Client: Which surface does this nanobody cover on its target, the RRM domain of human probable RNA-binding protein 19?

The target sequence: TVILVKNLPAGTLAAQLQETFGHFGSLGRVLLPEGGITAIVEFLEPLEARKAFRHLAYSKFHHVPLYLEWAPV

The starting nanobody: QVQLVETGGGLVQTGGSLRLSCKASGRTSSIVSLGWFRQAPGKERDFVAKIFVGSGSITYADSVKGRFTISRDNASNMVYLLMNNLKPEDTAVYYCAADALTRLPGGGQLIELYWGQGTQVTVSS

Predicted starting complex, target first:
Amino acid sequence: TVILVKNLPAGTLAAQLQETFGHFGSLGRVLLPEGGITAIVEFLEPLEARKAFRHLAYSKFHHVPLYLEWAPV
Amino acid sequence: QVQLVETGGGLVQTGGSLRLSCKASGRTSSIVSLGWFRQAPGKERDFVAKIFVGSGSITYADSVKGRFTISRDNASNMVYLLMNNLKPEDTAVYYCAADALTRLPGGGQLIELYWGQGTQVTVSS
């Protein structure tokens, strides 16, 4: 139930990701490495993760489309 | 670390009201959202409500919309859950939960979920 969030703009804050993805469900972890354009977003419930994936894939995030992938377990 | 302590649980009749409180302590300036979950016997822990600290945006589970109200007092680091029109299916251990930010060595960011110990709410028929 972990999503890789790719193509993030420079200066992205983990709190922005928490709010964006957290509207679709309860999150366990958000990890954003320094200077990284890829973050890890973990959901507590698989159905919520699938809902977020469907609604947010290729959506605009600060004028840039998000690319989402399912992470290995 | 963030510590969370719930109070206000108890026994109430169907149709009654109860207000839960949660005191956050520790690294409270790092909290990005606060909320409530509940776990009925033999069931998984279910989302109830949360509030995002930055935007003030609020989300409720469908099963509690219109009956429960979440609120937060910034000055006291308290989050509240006002529960009205309680039903027997609301019986559960209610957990306060917080998502909190840690800055990692090297400048990365990690948000993790912290839990309180829970408070029992029992709604009698």
């Amino acid at each position: 139930t972990v999503i890789l969030v790719k193509n993030l703009p420079a200066g992205t804050l983990a709190a922005q990701l928490q709010e964006t993805f957290g509207h679709f469900g309860s999150l366990g972890r958000v990890l954003l490495p320094e200077g990284g354009i890829t973050a890890i977003v973990e959901f507590l419930e698989p159905l919520e993760a699938r809902k977020a994936f469907r609604h947010l894939a290729y959506s605009k995030f600060h004028h840039v489309p998000l690319y989402l992938e399912w992470a290995p377990v | 670390q963030v510590q969370l302590v719930e109070t206000g649980g108890g026994l109430v009749q169907t149709g009654g009201s109860l207000r839960l409180s949660c005191k956050a302590s520790g690294r409270t300036s790092s909290i990005v959202s606060l909320g409530w979950f509940r776990q009925a016997p033999g069931k998984e822990r279910d989302f109830v409500a949360k509030i995002f600290v930055g935007s003030g945006s609020i989300t409720y589970a469908d099963s509690v919309k219109g009956r429960f109200t979440i609120s937060r007092d910034n000055a006291s680091n308290m989050v509240y859950l006002l529960m009205n029109n309680l039903k027997p299916e609301d019986t559960a251990v209610y957990y306060c939960a917080a998502d909190a930010l840690t800055r990692l060595p090297g400048g990365g960011q990690l948000i993790e979920l912290y839990w309180g110990q829970g408070t029992q709410v029992t709604v009698s028929s």

Consultant: It covers a helix, a neighbouring strand and the loops around them. The binder's CDR2 lies against target E19, G22 and H23 on the helix. CDR3 pairs backbone to backbone with target G28, V30 and L32, while framework F37 and W115 rest on target L44. Numbering is sequential along each chain, without an antibody scheme. All structures and outcomes here are computed, and none is measured.

Client: The first mutant changes CDR2 with K50R and F52L. K50 hydrogen-bonds to the backbone of target G22 and G25, and F52 lies on target E19, G22 and H23.

Consultant: It scores above the start and becomes the incumbent, the design to beat. R50 keeps the G22 bond, rests on G25 and adds a bond to target S26, while L52 covers the same residues as phenylalanine. Arginine's branched hydrogen-bonding tip may suit this loop, though either change could be responsible.

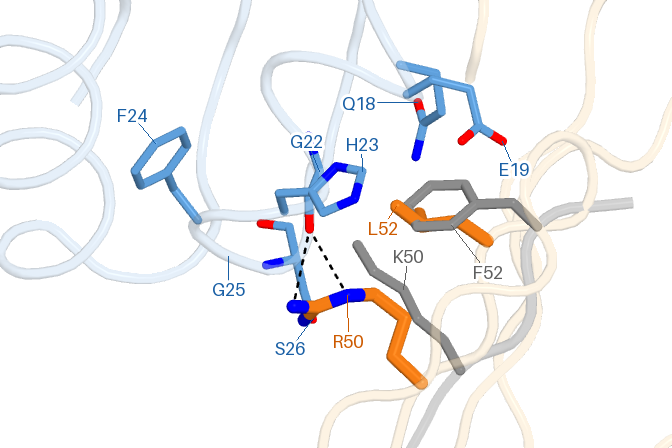
K50R and F52L near target E19, G22, H23 and S26, with old side chains gray, new ones orange and target residues blue. The close-ups each come from a single predicted structure, whose polar contacts are dashed; the discussion ignores those that don't recur across predictions.

Client: What about S33Y with L110A? S33 in CDR1 grazes target Q18, and L110 in CDR3 lies on target R29 and L31.

Consultant: This mutant scores far below the incumbent and has no reliable pose. Tyrosine may crowd the helix, or alanine may leave the strand uncovered.

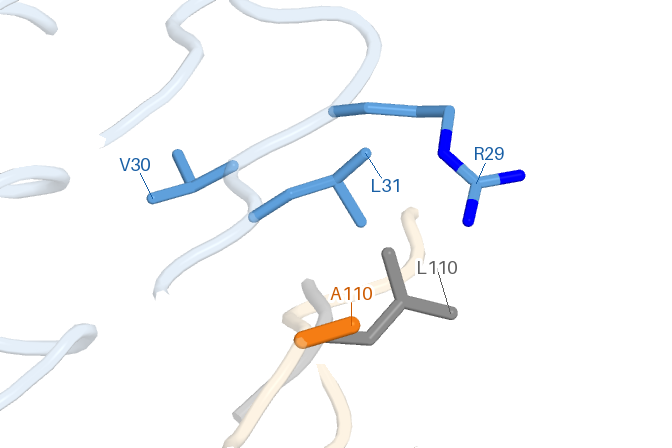
L110A beside target R29, V30 and L31.

Client: And D99N with L113I, in CDR3? D99 hydrogen-bonds to target Q18. L113 pairs with the backbone of target G28 and touches target L44.

Consultant: The pair outperforms the incumbent in silico, and both changes carry forward. N99 still touches Q18 but now bonds to the backbone of target L27, while I113 keeps G28 and loses L44. Asparagine can donate a hydrogen bond where a charged aspartate cannot, which may help.

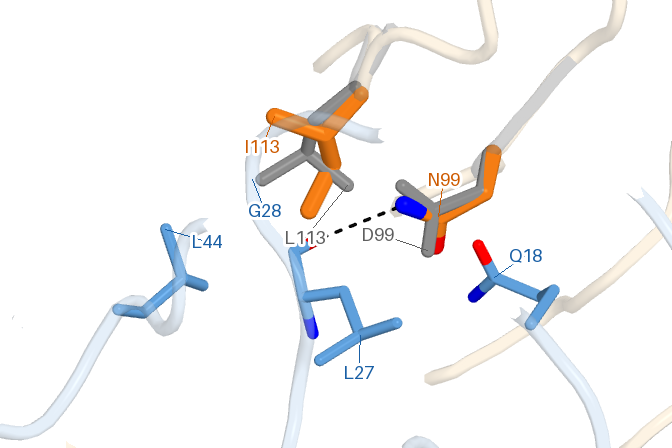
L113I and D99N with target Q18, L27, G28 and L44.

Client: How do S55K and I111L fare? S55 in CDR2 bonds to target E19 through backbone and side chain. I111 in CDR3 sits against target A14, Q18 and V30.

Consultant: By the model, the mutant is far less likely to bind. K55 touches E19 without either bond, L111 loses A14, and binder L52 comes off target G22 and H23. Both new side chains may fit the helix poorly.

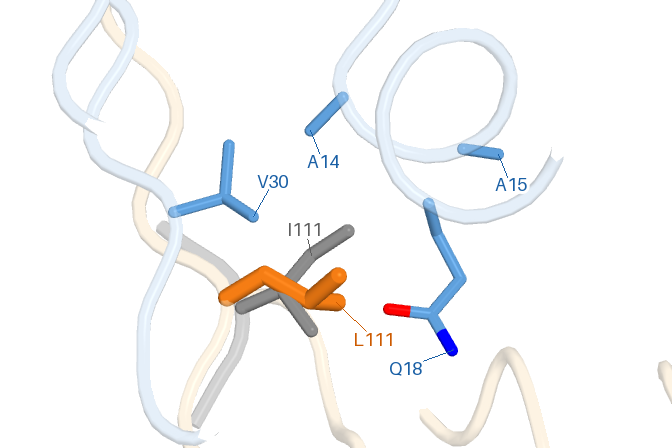
I111L among target A14, A15, Q18 and V30.

Client: What of S33A with G54S? S33 only brushes target Q18, and the backbone of G54 in CDR2 bonds to target E19.

Consultant: They are predicted to be neutral, so the incumbent stays. A33 settles on Q18, and S54 keeps the backbone bond while touching E19. These small side chains seem to be accommodated without benefit.

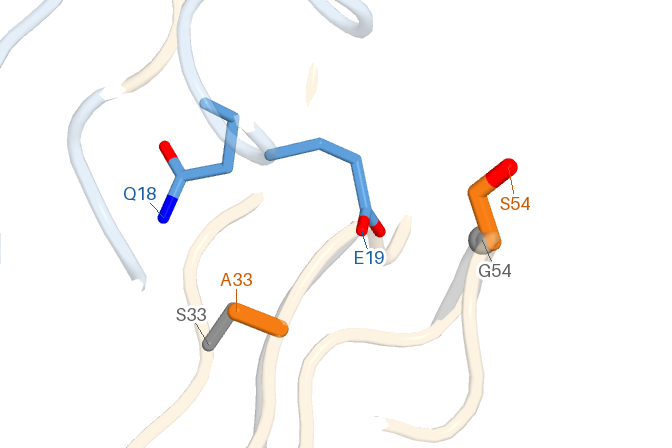
G54S and S33A beside target Q18 and E19.

Client: Take L52D and Q109I. L52 covers target E19, G22 and H23. Q109 in CDR3 touches target L13, A14 and L32, bonding to the backbones of the latter two.

Consultant: This mutant underperforms in silico. D52 puts a negative charge near E19, and binder G54 and S55 lose their backbone bonds to it, plausibly through repulsion. I109 keeps the L32 pairing but has no amide to bond to A14.

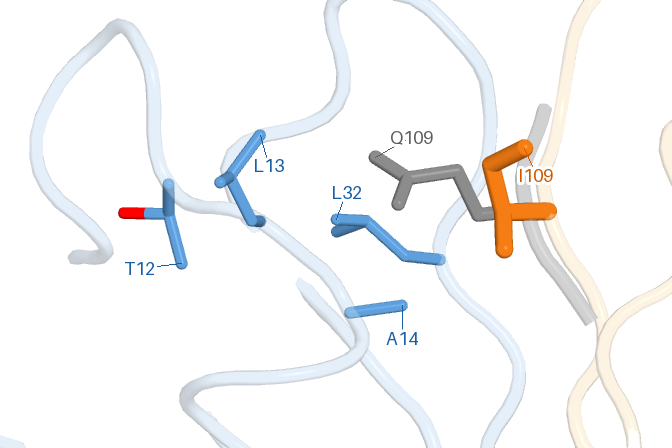
Q109I with target T12, L13, A14 and L32.

Client: Suppose I111L comes with G54L. G54 has its backbone bond to target E19, and I111 touches target A14, Q18 and V30.

Consultant: That scores below the incumbent. L54 keeps the bond and adds contact with target A15, but L111 loses Q18. Both mutants with L111 give up a helix contact, suggesting that isoleucine's branching fits better between helix and strand.

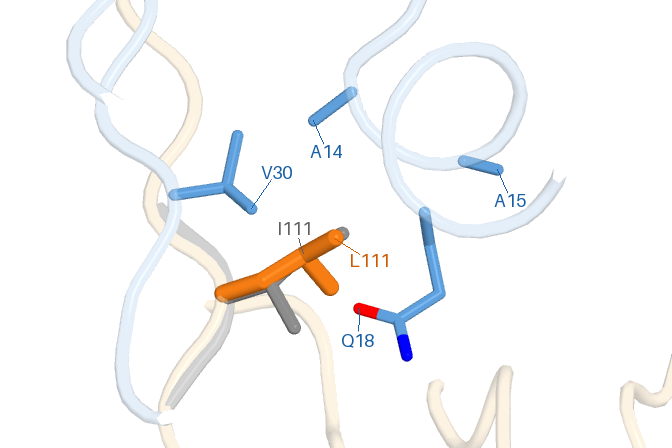
I111L against target A14, A15, Q18 and V30.

Client: And G54E with G108L? G54 bonds to target E19 by its backbone, and G108 in CDR3 skims target L32, P33 and E34.

Consultant: The mutant scores about level, and neither change is kept. E54 retains the bond, and L108 reaches target L31 and P33, while binder Q109 loses target L13. A backbone bond needs no particular side chain, which may be why an acid is tolerated at 54.

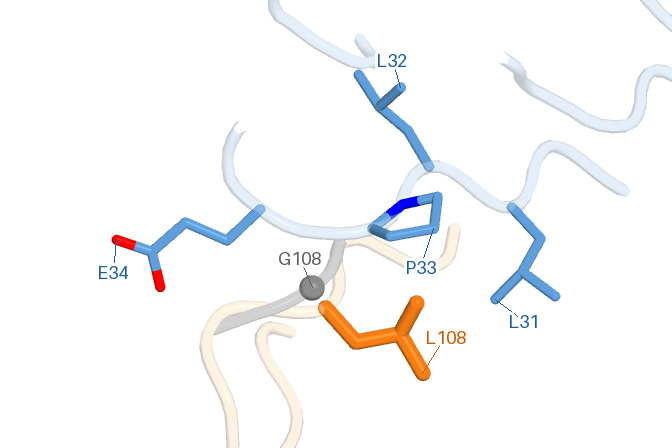
G108L near target L31, L32, P33 and E34.

Client: What happens with S55H and Q109W? S55 bonds twice to target E19, and Q109 bonds to the backbones of target A14 and L32.

Consultant: They are predicted to be strongly deleterious. H55 keeps a side-chain bond to E19 but loses the backbone one, and W109 loses A14. Binder R103 gains a salt bridge with target E34, which apparently cannot make up for the loosened hold on the helix.

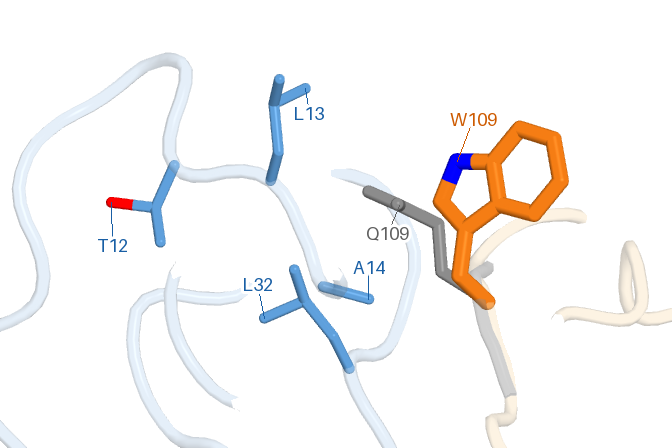
Q109W beside target T12, L13, A14 and L32.

Client: Consider L52E with T102D. L52 rests on target E19, G22 and H23, whereas T102 in CDR3 has no lasting target contact.

Consultant: The model makes this mutant less likely to bind. Neither acid holds a contact, and binder G54 and S55 again lose their backbone bonds to E19. The resemblance to L52D suggests that negative charge at 52 unsettles CDR2.

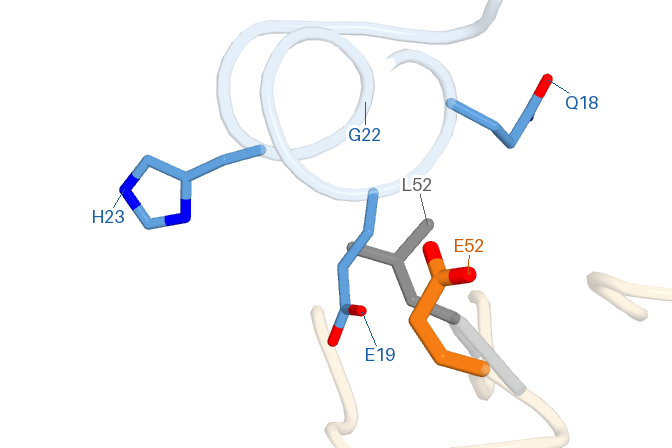
L52E near target Q18, E19, G22 and H23.

Client: How about G54R and S57E, in CDR2? G54 bonds to target E19 through its backbone, and S57 hydrogen-bonds to target H23.

Consultant: This mutant scores above the incumbent and replaces it. R54 keeps the bond and lies on target A15 and E19. E57 both bonds to and leans on H23, which binder L52 releases, and binder V53 gains a backbone bond to E19. Wider coverage of the helix may explain the gain, though neither change is tested alone.

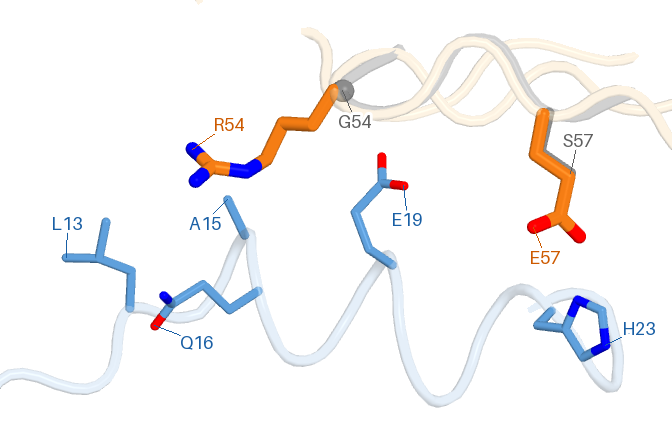
G54R and S57E with target A15, Q16, E19 and H23.

Client: What of L101F with G107N, in CDR3? L101 hardly reaches target A14, and G107 hardly reaches target E34.

Consultant: The pair underperforms badly in silico. F101 stays marginal and N107 gains bonds to E34, but binder S33, R50 and L52 lose contact with target Q18, G25 and G22, respectively. Perhaps a reshaped CDR3 shifts the whole binder.

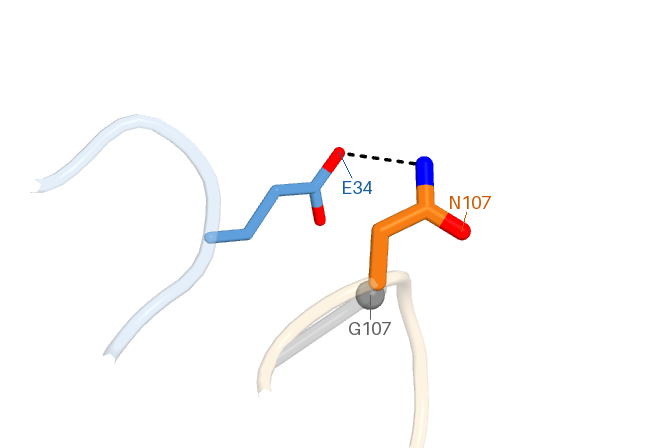
G107N beside target E34.

Client: And Q109W with I111F? Q109 bonds to the backbones of target A14 and L32, and I111 nestles against target A14, Q18 and V30.

Consultant: The mutant scores far below the incumbent, and the model cannot place it with confidence. Two aromatic rings may be too bulky for the space between helix and strand.

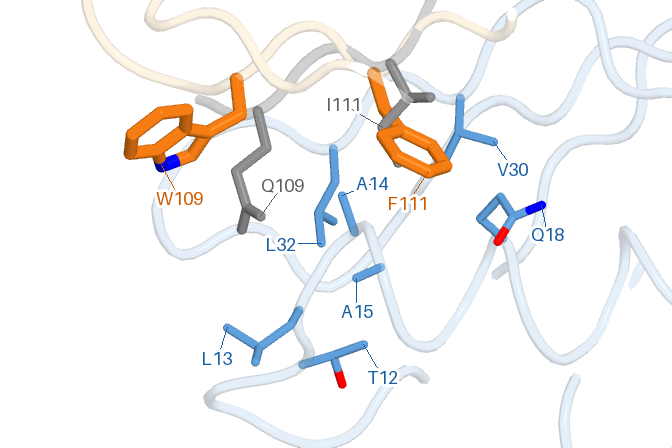
I111F and Q109W among target A14, Q18, V30 and L32.

Client: How does S55K do alongside Q109M? S55 has its two bonds to target E19, and Q109 has its side-chain bond to the backbone of target A14.

Consultant: The combination is predicted to be strongly deleterious. K55 forms a salt bridge with E19 but loses serine's bonding pattern, and M109 touches A14 without bonding. Charge pairing and nonpolar contact seem poor substitutes for these hydrogen bonds.

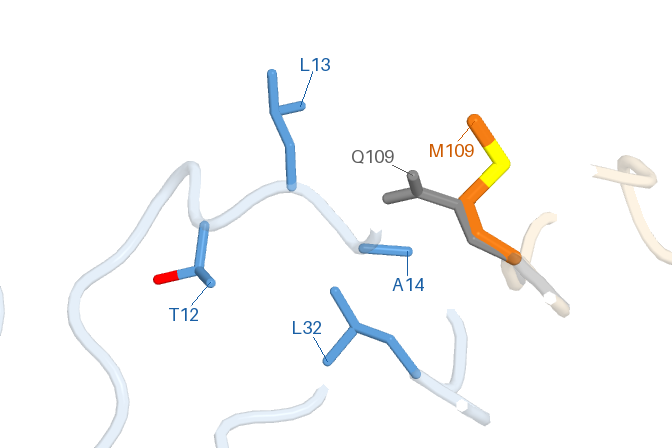
Q109M with target T12, L13, A14 and L32.

Client: Take S55I with N99T. S55 bonds to target E19, while N99 touches target Q18 and bonds to the backbone of target L27.

Consultant: This mutant is much less likely to bind, by the model. I55 merely touches E19, and T99 trades the L27 bond for one to Q18. Binder R54 gains a salt bridge with E19, but the lost bonds probably matter more.

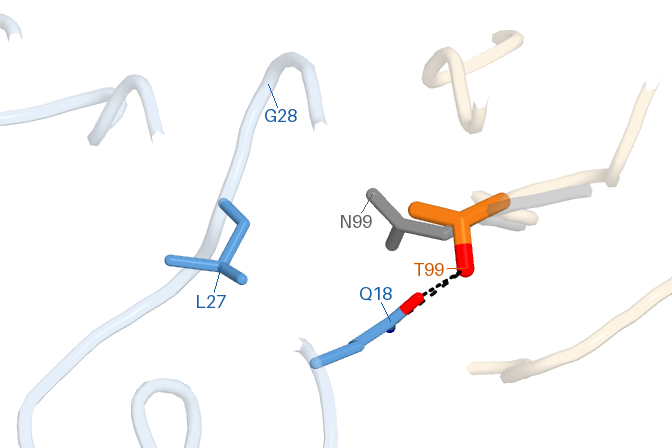
N99T near target Q18, L27 and G28.

Client: What about V53M and L101D? V53 in CDR2 bonds to target E19 by its backbone, and L101 just grazes target A14.

Consultant: They score below the incumbent. M53 keeps the bond, D101 has no stable contact, and binder S33 leaves target Q18. These small shifts do not clearly explain the drop.

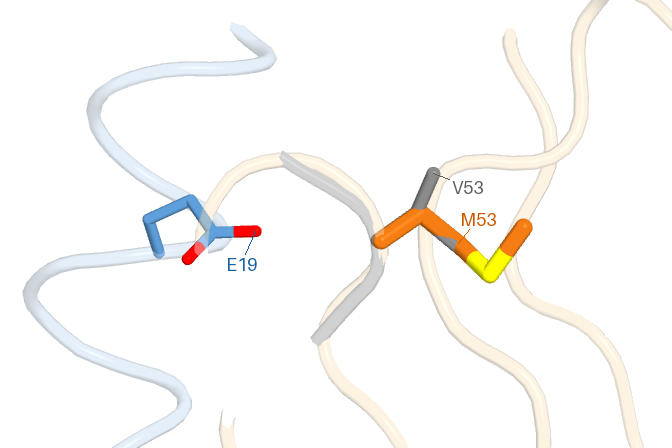
V53M beside target E19.

Client: And R50K with N99R? R50 bonds to target S26 and the backbone of target G22, and N99 to the backbone of target L27.

Consultant: The mutant underperforms severely in silico, with no trustworthy pose. Lysine at 50 is compatible with the starting pose, so suspicion falls more on arginine, which may be too long for position 99.

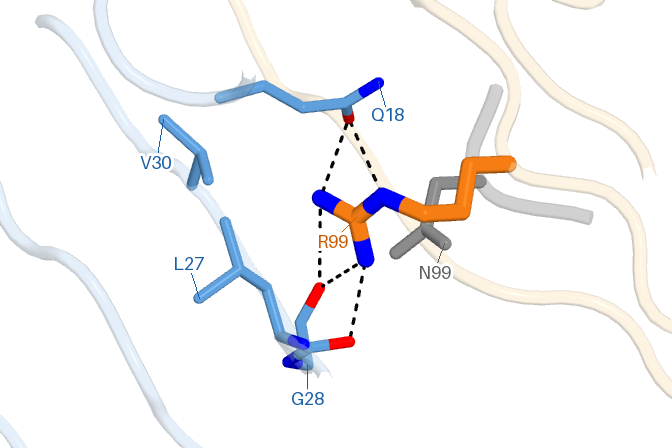
N99R with target Q18, L27, G28 and V30.

Client: Consider R54M and G106D. R54 lies on target A15 and E19, and G106 in CDR3 brushes target E34.

Consultant: They are predicted to be neutral, and the incumbent stands. M54 reproduces arginine's contacts, including the backbone bond to E19, and D106 stays peripheral. Positive charge at 54 therefore looks dispensable.

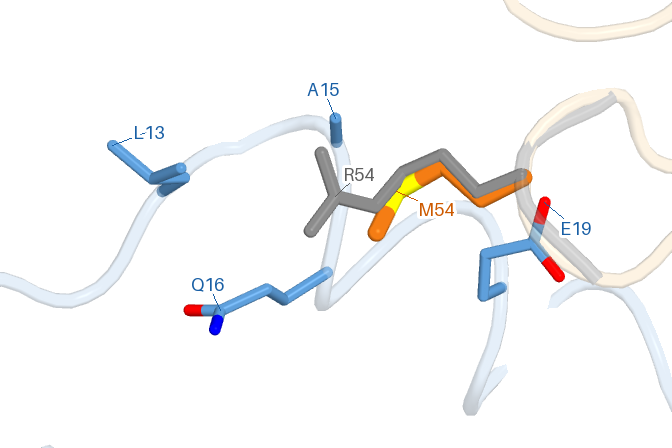
R54M near target L13, A15, Q16 and E19.

Client: What of S55R with G107Y? S55 bonds twice to target E19, and G107 skims target E34.

Consultant: This mutant scores below the incumbent. Y107 pairs with the backbone of E34, and binder R54 forms a salt bridge with E19, but R55 loses both bonds and binder V53 loses its own. Every larger residue tried at 55 loses the backbone bond, suggesting that the site needs a small one.

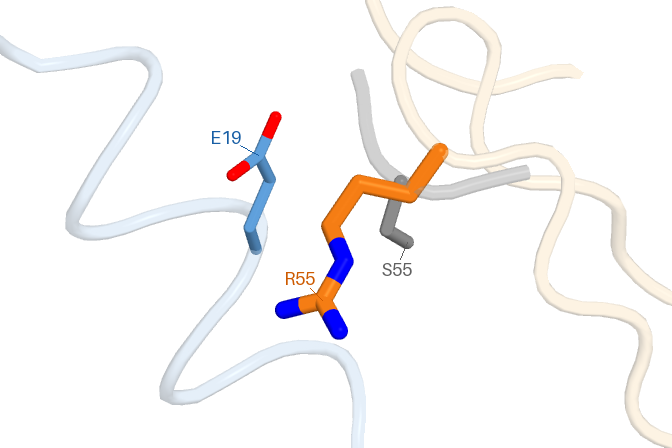
S55R beside target E19.

Client: Which design comes out best overall?

Consultant: The incumbent carrying K50R, F52L, G54R, S57E, D99N and L113I. It scores far above the start, with a confidently predicted interface.

Its sequence: QVQLVETGGGLVQTGGSLRLSCKASGRTSSIVSLGWFRQAPGKERDFVARILVRSGEITYADSVKGRFTISRDNASNMVYLLMNNLKPEDTAVYYCAANALTRLPGGGQLIEIYWGQGTQVTVSS

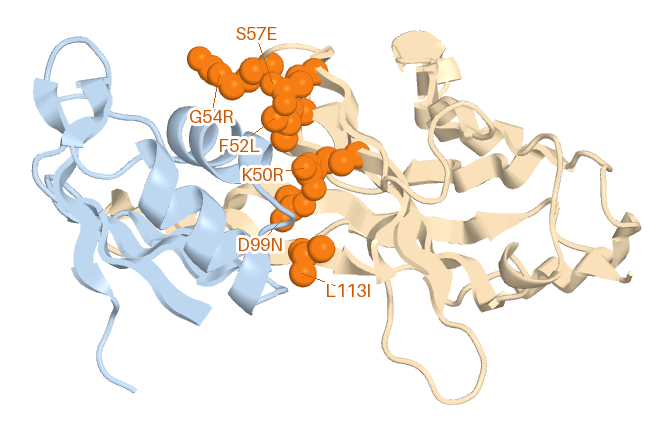
The whole final complex, with the target pale blue, the binder pale orange and side chains that differ from the start as orange spheres.

Client: So what does this target want from a binder?

Consultant: Changes come in pairs, so individual preferences are inferences. On the helix, the predictions favor a CDR2 whose backbone at 53 to 55 bonds to target E19, with a small serine at 55 and nonpolar leucine at 52. They favor arginine at 50 for target G22 and S26, and glutamate at 57 for target H23. Position 54 accepts varied side chains.

In CDR3, they favor backbone pairing from 109, 111 and 113 to target L32, V30 and G28. Glutamine at 109 bonds to target A14, isoleucine at 111 fits between helix and strand, and asparagine at 99 reaches target L27. Leucine at 110 covers target R29 and L31, and framework F37 and W115 cover target L44.

They disfavor acids at 52, larger residues at 55, nonpolar or aromatic replacements at 109, leucine or phenylalanine at 111, and threonine or arginine at 99. They also argue against gaining salt bridges or contacts with target E34 at the expense of the hold on the helix.